# A minibinder against a *Microbulbifer* DUF4174 domain-containing protein

## The starting interface

The target was a DUF4174 domain-containing protein from *Microbulbifer*, and the starting design was a helical minibinder of 64 residues. All structures, and every judgment of how a mutation affected binding, were computed, not measured.

Target sequence: MNRLRLQTGALLALSLAAATAASAPPLNDLAPLVGEKRVLLIRGTPATAGYPQQLREARVGVAERDLVWFRLTPPAIASNYAGSLAPGFGEALAQRYFGDKNTDATVILIGKDGTVKAGYRKLDLEGLFDRIDSMPMRQQEMRQERTRQRQADAD

Starting design: MTPEEVEKELYDYFKKGYLKPGFTPEALEAFLKVLEEHVADPDLTEEDRREIREDFYAMLEDPD

This is the structural model for those sequences.
């Protein structure tokens, strides 16, 4: 790179890359995750205090399924989300998904289409992963991964 | 294109072209046009076309 923008890398890439990377503002709702991530929301009760540890121990299976999880104990949030969270994110989600006292769900699964797919009284990782693996978008992802593996093995 | 390559392109379009503008009649119509253009690939068998259509019709109904 020999231009005056030398420290920025390729011709427009670093400016455009900064725009693409920097255009990921703090998350204020789940809309930016649509098409990209499945979301697991966890009610912040004493009964769920151990769920983040279980999810961290299962991080490979969690990552393979593009699963982002949030345990909501406003103002605190435990999560595997790599970006920043806007002020009030946890409070808004807790109100929207756990504000109805007539439901006993402590875990809510939201698909990549942004809709609620299931609610659970307890976290069951095997059952959760089986539910995700039955969805049409997940089936396509697994098919594509098998194709990539076959190509890698043939090389 | 192989059936797998067609499915990958359709899946990528579904995520960016259909899910992100949302479930509007216009996005659905655009996706269905793209689907038919891709399954018309002459390298596909009729069975490939049917299976790909079935997969993506299921995805449109309850994607994930």
């Amino acid at each position: 790179m020999n231009r005056l923008r030398l420290q920025t890398g390729a011709l427009l890439a670093l400016s455009l890359a900064a725009a693409t990377a920097a255009s990921a503002p703090p998350l204020n709702d789940l809309a930016p995750l649509v098409g990209e991530k499945r979301v697991l929301l966890i009610r912040g009760t004493p009964a769920t205090a151990g769920y983040p540890q279980q999810l961290r121990e299962a991080r490979v299976g969690v990552a393979e399924r593009d699963l982002v999880w949030f345990r909501l104990t406003p103002p605190a949030i435990a999560s595997n989300y790599a970006g920043s969270l806007a002020p009030g994110f946890g409070e808004a989600l807790a109100q929207r998904y756990f504000g109805d006292k007539n439901t006993d769900a402590t875990v809510i699964l939201i698909g990549k289409d942004g809709t609620v797919k299931a609610g659970y009284r307890k976290l069951d990782l095997e059952g959760l992963f089986d539910r995700i693996d039955s969805m049409p978008m997940r089936q396509q992802e697994m098919r594509q991964e098998r194709t990539r593996q076959r190509q890698a093995d043939a090389d | 294109m192989t059936p797998e390559e067609v499915e990958k392109e359709l899946y990528d379009y579904f995520k960016k072209g259909y899910l992100k503008p949302g479930f509007t009649p216009e996005a659905l119509e655009a996706f269905l046009k793209v689907l038919e253009e891709h399954v018309a690939d002459p390298d596909l068998t009729e069975e490939d076309r049917r299976e790909i259509r079935e997969d993506f019709y299921a995805m449109l109904e309850d994607p994930d």

The binder gathered around the target's Met137, contacting it through Tyr11, Phe14, Lys15 and Leu19 of helix 1, Met59 of helix 3, and Pro63 and Asp64 of the C-terminal tail. Binder residues Asp55, Asp62 and Asp64 formed salt bridges with the target's Arg143, Lys117 and Arg38, respectively. Each variant was made from the best design so far, termed the baseline, and compared with it. All mutations were in the binder.

## Helix 1 and the C-terminal tail

Lys15Arg replaced a helix 1 lysine that rested against the target's Met137. With this mutation, contact with the target was predicted to strengthen. Arginine still touched Met137, added a salt bridge to the target's Glu36, and lay against neighboring Gly35, hydrogen-bonding to its backbone. Its longer reach and multiple hydrogen-bond donors probably suited this acidic loop. The variant became the baseline.

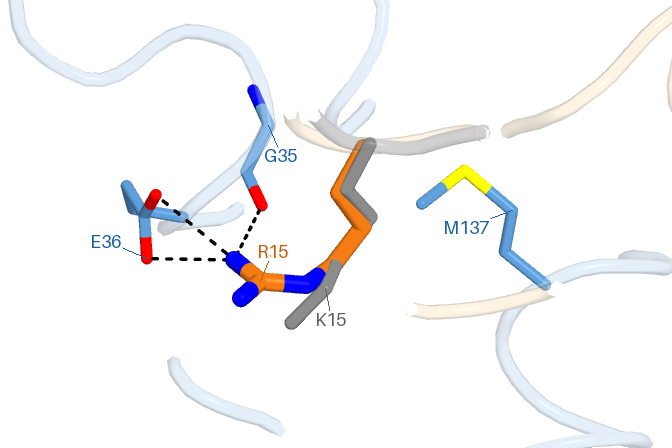
Lys15Arg near the target's Gly35, Glu36 and Met137, with the old side chain gray, the new one orange and target residues blue. Each close-up shows one of several predicted models, with close polar atoms joined by dashes; the text goes by what most predictions agree on, which may be fewer bonds.

Tyr11Phe/Asp64Asn removed a hydroxyl and a charge. Tyr11 had lain across the target's Met137, Gln140 and Glu141, hydrogen-bonding to the last, while Asp64 had paired with Arg38 and bonded to the target backbone at Lys112 and Asp113. Here, predicted affinity fell sharply. Phe11 kept the packing without the hydrogen bond, Asn64 lost Arg38 and Asp113, and the binder's Pro63 separated from Met137. Either lost polar anchor could have been responsible.

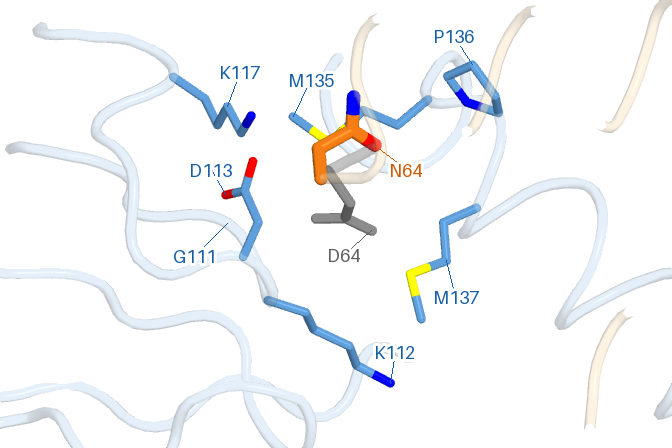
Asp64Asn with target residues including Lys112, Asp113, Met135 and Met137.

Lys8Gln/Asp64Trp combined a bulky aromatic at that same terminal position with replacement of a helix 1 lysine touching the target's Gln144. The predicted effect was much weaker binding, and no reliable bound arrangement emerged. Tryptophan could not supply aspartate's side-chain charge to the target's Arg38, a plausible cause, although Lys8Gln may have contributed.

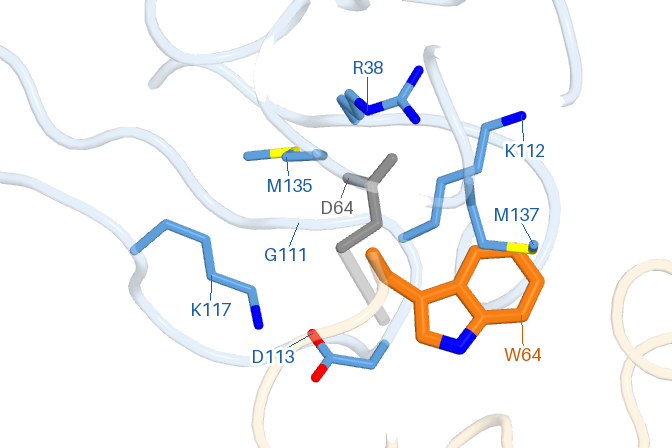
Asp64Trp with target residues including Arg38, Lys112, Asp113 and Met137.

Phe14Tyr/Asp62Tyr altered a ring that leaned on the target's Met137 and a tail aspartate paired with its Lys117. Contact with the target was expected to weaken greatly, and the binder could not be placed with confidence. A hydroxyl beside the methionine, or a large neutral ring in the tail, may have been poorly accommodated.

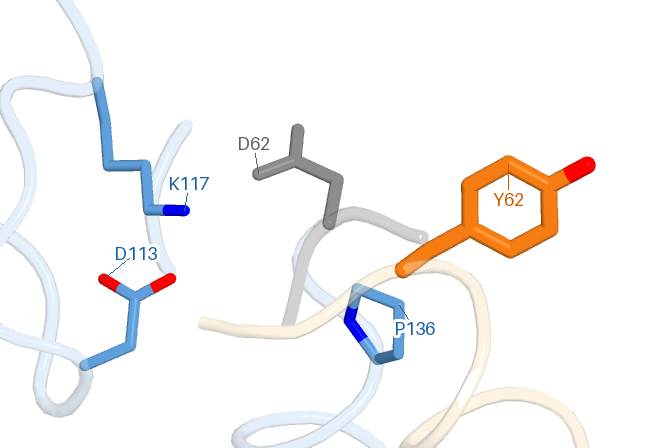
Asp62Tyr beside the target's Asp113, Lys117 and Pro136.

Asp62Gly alone removed the side chain that paired with the target's Lys117. Computed affinity dropped steeply, again without a dependable pose. Besides giving up the salt bridge, glycine may have loosened the backbone that positioned the binder's Pro63 and Asp64. The baseline still carried only Lys15Arg.

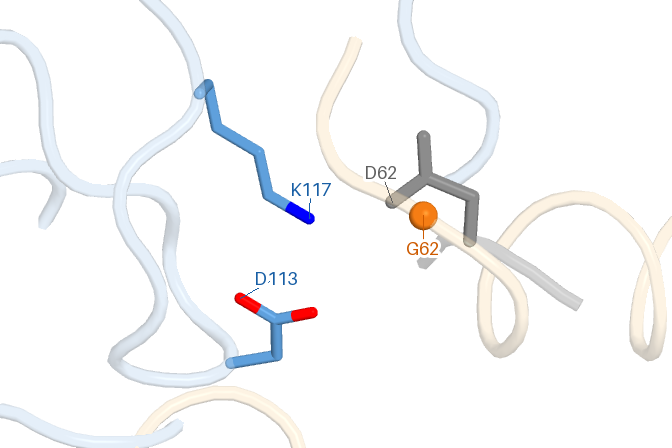
Asp62Gly laid onto the earlier design's pose, with the target's Asp113 and Lys117.

## Helix 3 and the region following helix 1

Phe23Lys/Met59Ile changed a loop phenylalanine lying against the target's Asp113 and a helix 3 methionine touching its Pro136, Met137 and Gln140. The predicted result was stronger binding. Lys23 formed a salt bridge with Asp113, plausibly a better match for a carboxylate than an aromatic ring, while Ile59 retained the nonpolar contacts with Pro136 and Met137. The binder's Leu19 gained contacts with the target's Gly35 and Lys112, and its Lys20 exchanged a salt bridge to Glu36 for a hydrogen bond to the Pro32 backbone. The bridge from Asp62 to the target's Lys117 was lost. Neither mutation could be credited alone, and both entered the baseline.

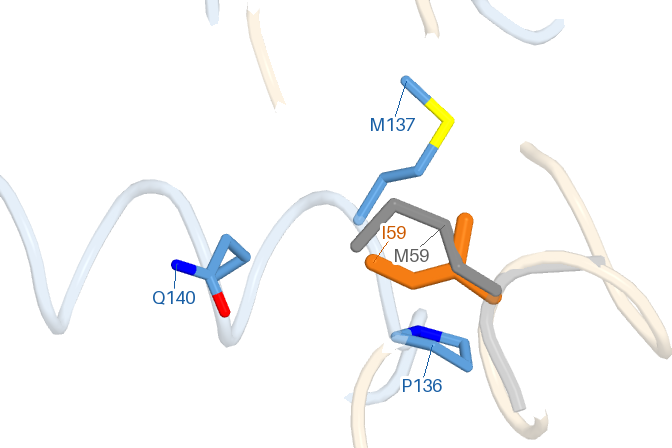
Met59Ile with the target's Pro136, Met137 and Gln140, the old binder laid onto the new pose.

Asp55Asn neutralized the helix 3 partner of the target's Arg143. Contact with the target was predicted to persist about unchanged. Asparagine still lay against the arginine, suggesting that this salt bridge added little, perhaps because the binder's Glu7 also paired with Arg143 in the baseline. The mutation was not retained.

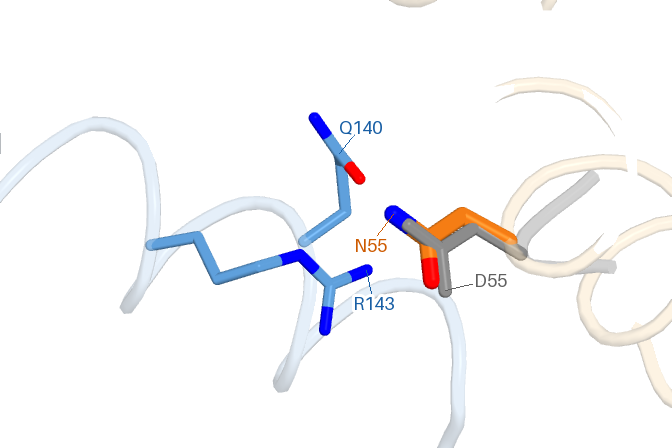
Asp55Asn beside the target's Gln140 and Arg143.

Arg15Leu/Leu19Phe altered the arginine engaging the target's Gly35 and Glu36, together with a leucine set among Gly35, Lys112, Asp113 and Met137. Modelled affinity declined markedly. Phe19 kept the same neighbors, whereas Leu15 only grazed Met137, and the binder's Tyr11 lost its hydrogen bond to Glu141. The binder's Lys20 paired with Glu36 instead, evidently without compensating. Loss of arginine's polar contacts was a reasonable explanation, but crowding by phenylalanine could not be excluded.

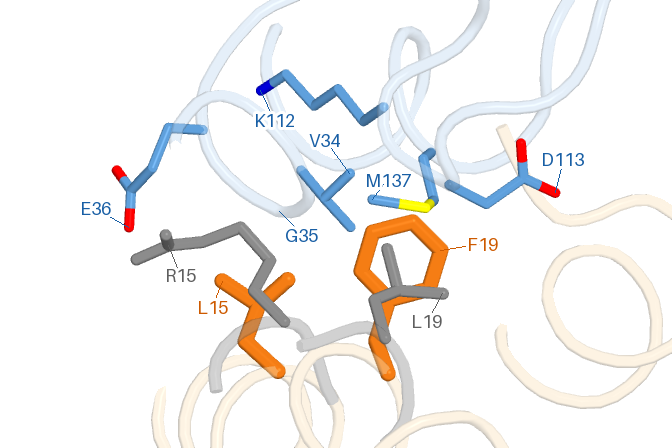
Arg15Leu/Leu19Phe with target residues including Gly35, Glu36, Asp113 and Met137.

Lys23Met/Pro25Ala replaced the lysine paired with the target's Asp113 and a helix 2 proline that had no lasting target contact. The computed effect was weaker binding. Neither new residue engaged the target consistently, and the binder's Lys20 lost its hydrogen bonds to the Pro32 and Val34 backbone. This was consistent with a useful positive charge at position 23, though removing the proline might also have relaxed the adjoining loop.

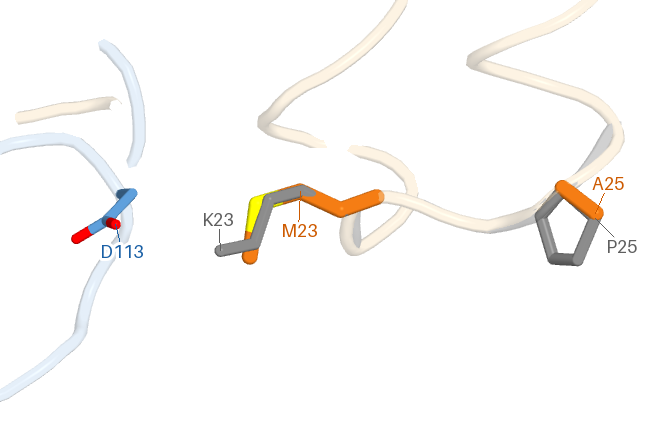
Lys23Met/Pro25Ala with the target's Asp113, the old binder laid onto the new pose.

Thr24Ser trimmed a methyl group from a loop residue that did not steadily touch the target. Binding was expected to stay much the same. Serine likewise stood clear of the target and probably served equally well as a small hydroxyl-bearing residue. The baseline kept threonine.

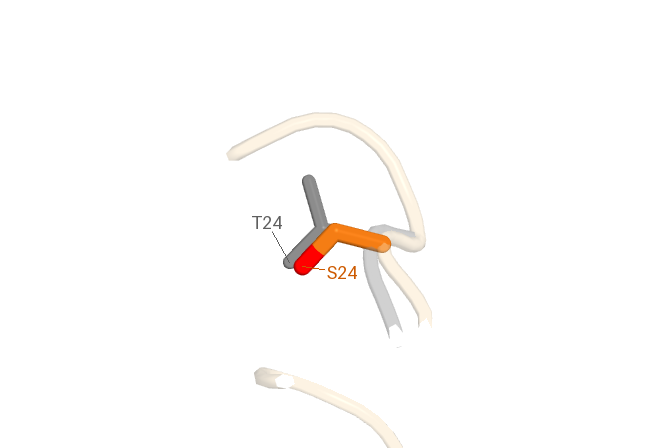
Thr24Ser, with no target residue close enough to be drawn.

## The N-terminal helix and the loops

Met1Ala/Glu9Ile changed the first residue and a helix 1 glutamate, neither in sustained contact with the target. Predicted affinity fell substantially, and no trustworthy complex was obtained. The interface contacts did not explain this result.

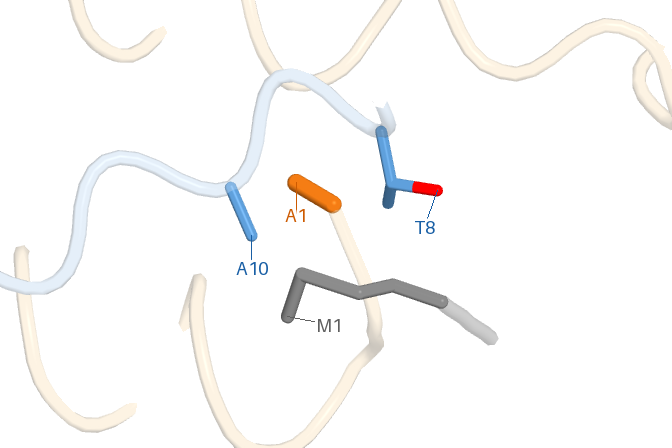
Met1Ala laid onto the earlier design's pose, with the target's Thr8 and Ala10.

Asp62Asn revisited the tail aspartate, which in this baseline only brushed the target's Pro136. Binding was predicted to become neither stronger nor weaker, and the mutation was not kept. Asparagine settled against Pro136. The charge thus seemed dispensable here, and the earlier glycine result may have reflected either backbone flexibility or a salt bridge that mattered only in that earlier baseline.

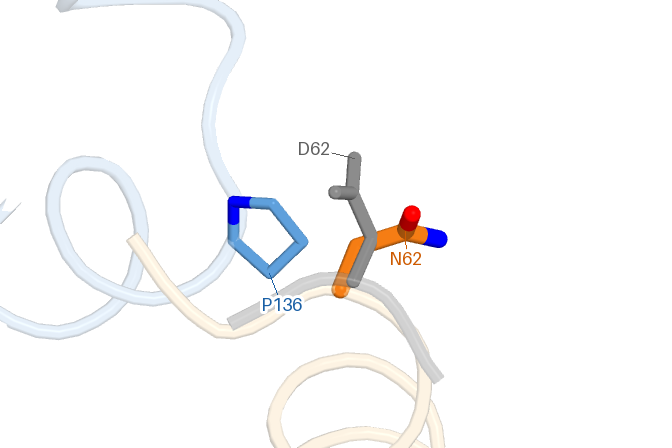
Asp62Asn beside the target's Pro136.

Pro3Arg placed a positive charge early in helix 1, where proline had made no consistent target contact. Contact with the target was predicted to hold roughly steady. Arg3 approached the target's like-charged Arg143 and gained no favorable partner, but the flexible side chain presumably limited any repulsion. Proline was kept.

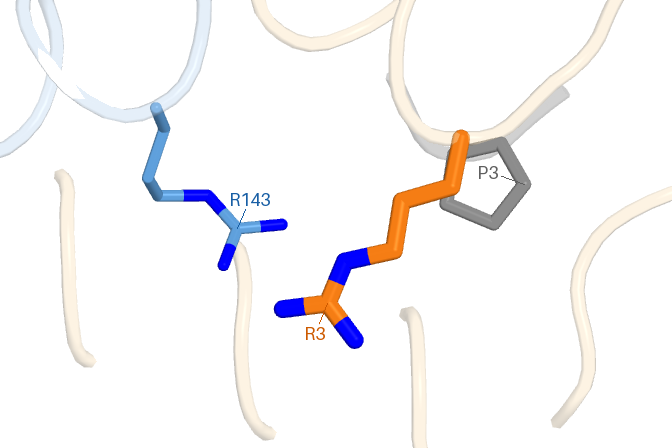
Pro3Arg near the target's Arg143.

Glu9Asp shortened a helix 1 side chain that had no stable target partner. Computed affinity was essentially preserved. Aspartate also formed no steady contact, so either acid appeared acceptable, and the baseline stood.

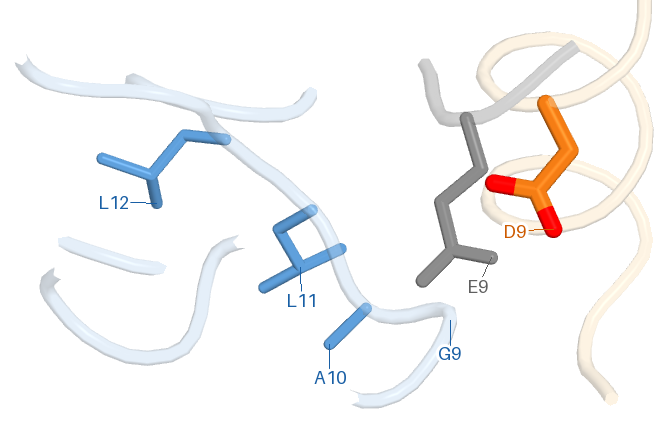
Glu9Asp with the target's Gly9, Ala10, Leu11 and Leu12.

Phe14Ala removed the helix 1 ring resting on the target's Met137. Binding was expected to remain about as strong. Alanine no longer reached the target, but the binder's Arg15 regained contact with Met137, and its Tyr11 and Asp55 added hydrogen bonds to Lys112 and Gln140, respectively. These adjustments may have offset the loss. The variant was not adopted.

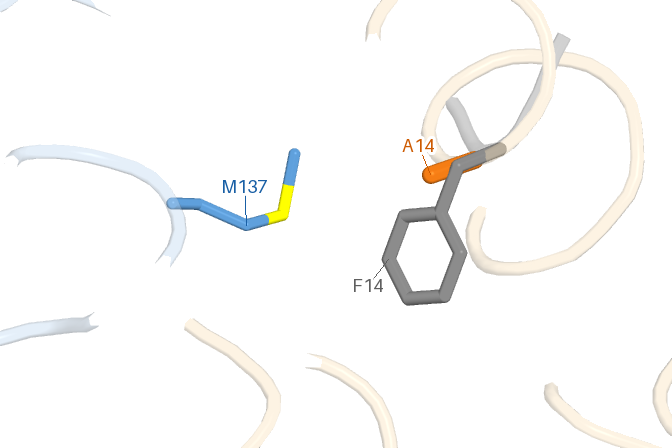
Phe14Ala beside the target's Met137.

Asp41Tyr introduced an aromatic residue at a loop position with no regular target contact. Interaction with the target was expected to change little. Tyrosine found no lasting partner either, probably because it lay outside the binding face, and it was not retained.

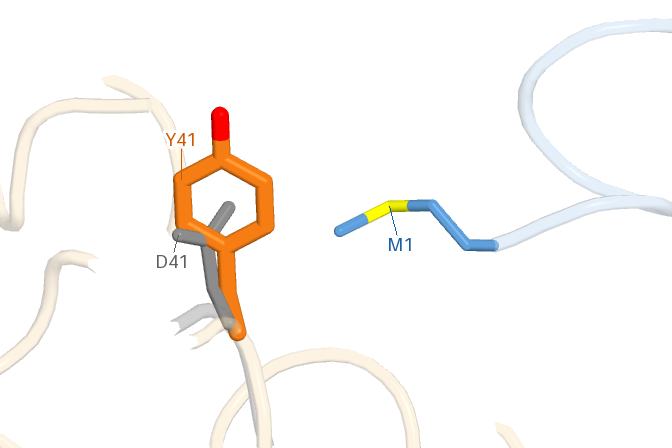
Asp41Tyr with the target's Met1, the old binder laid onto the new pose.

## The final design and the target's preferences

The best design carried Lys15Arg/Phe23Lys/Met59Ile. It was predicted to bind far better than the starting design, through a confidently modelled interface.

Final design: MTPEEVEKELYDYFRKGYLKPGKTPEALEAFLKVLEEHVADPDLTEEDRREIREDFYAILEDPD

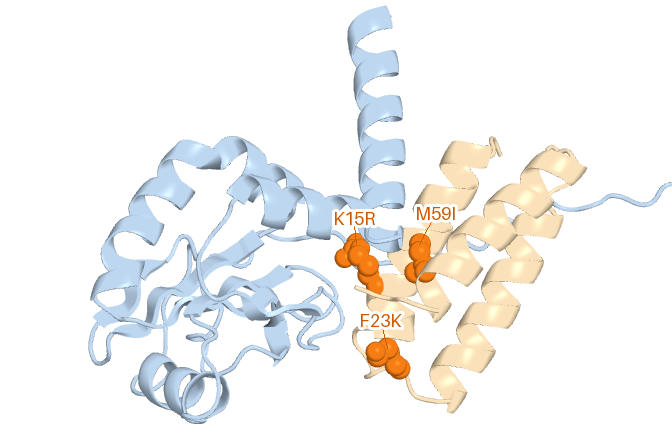
The final complex, with the target pale blue, the binder pale orange and side chains differing from the start shown as orange spheres.

The predictions favored nonpolar packing around the target's Pro136 and Met137, ringed by complementary charges. The binder's Tyr11, Leu19 and Ile59 supplied much of that packing, with Tyr11 also hydrogen-bonding to Glu141. Arginine at position 15, facing the target's Gly35 and Glu36, was the only gain traced to a single mutation. Lysine at 23, opposite the target's Asp113, and aspartate at 64, opposite its Arg38, were supported by paired mutations only.

The ring at binder position 14 and the charges at 55 and 62 appeared individually dispensable in the final design, and the substitutions tried at 3, 24 and 41 made little difference. The predictions argued against glycine at 62 and, less directly, against nonpolar replacements at 15 or 23, removal of the Tyr11 hydroxyl, and a neutral or bulky side chain at 64.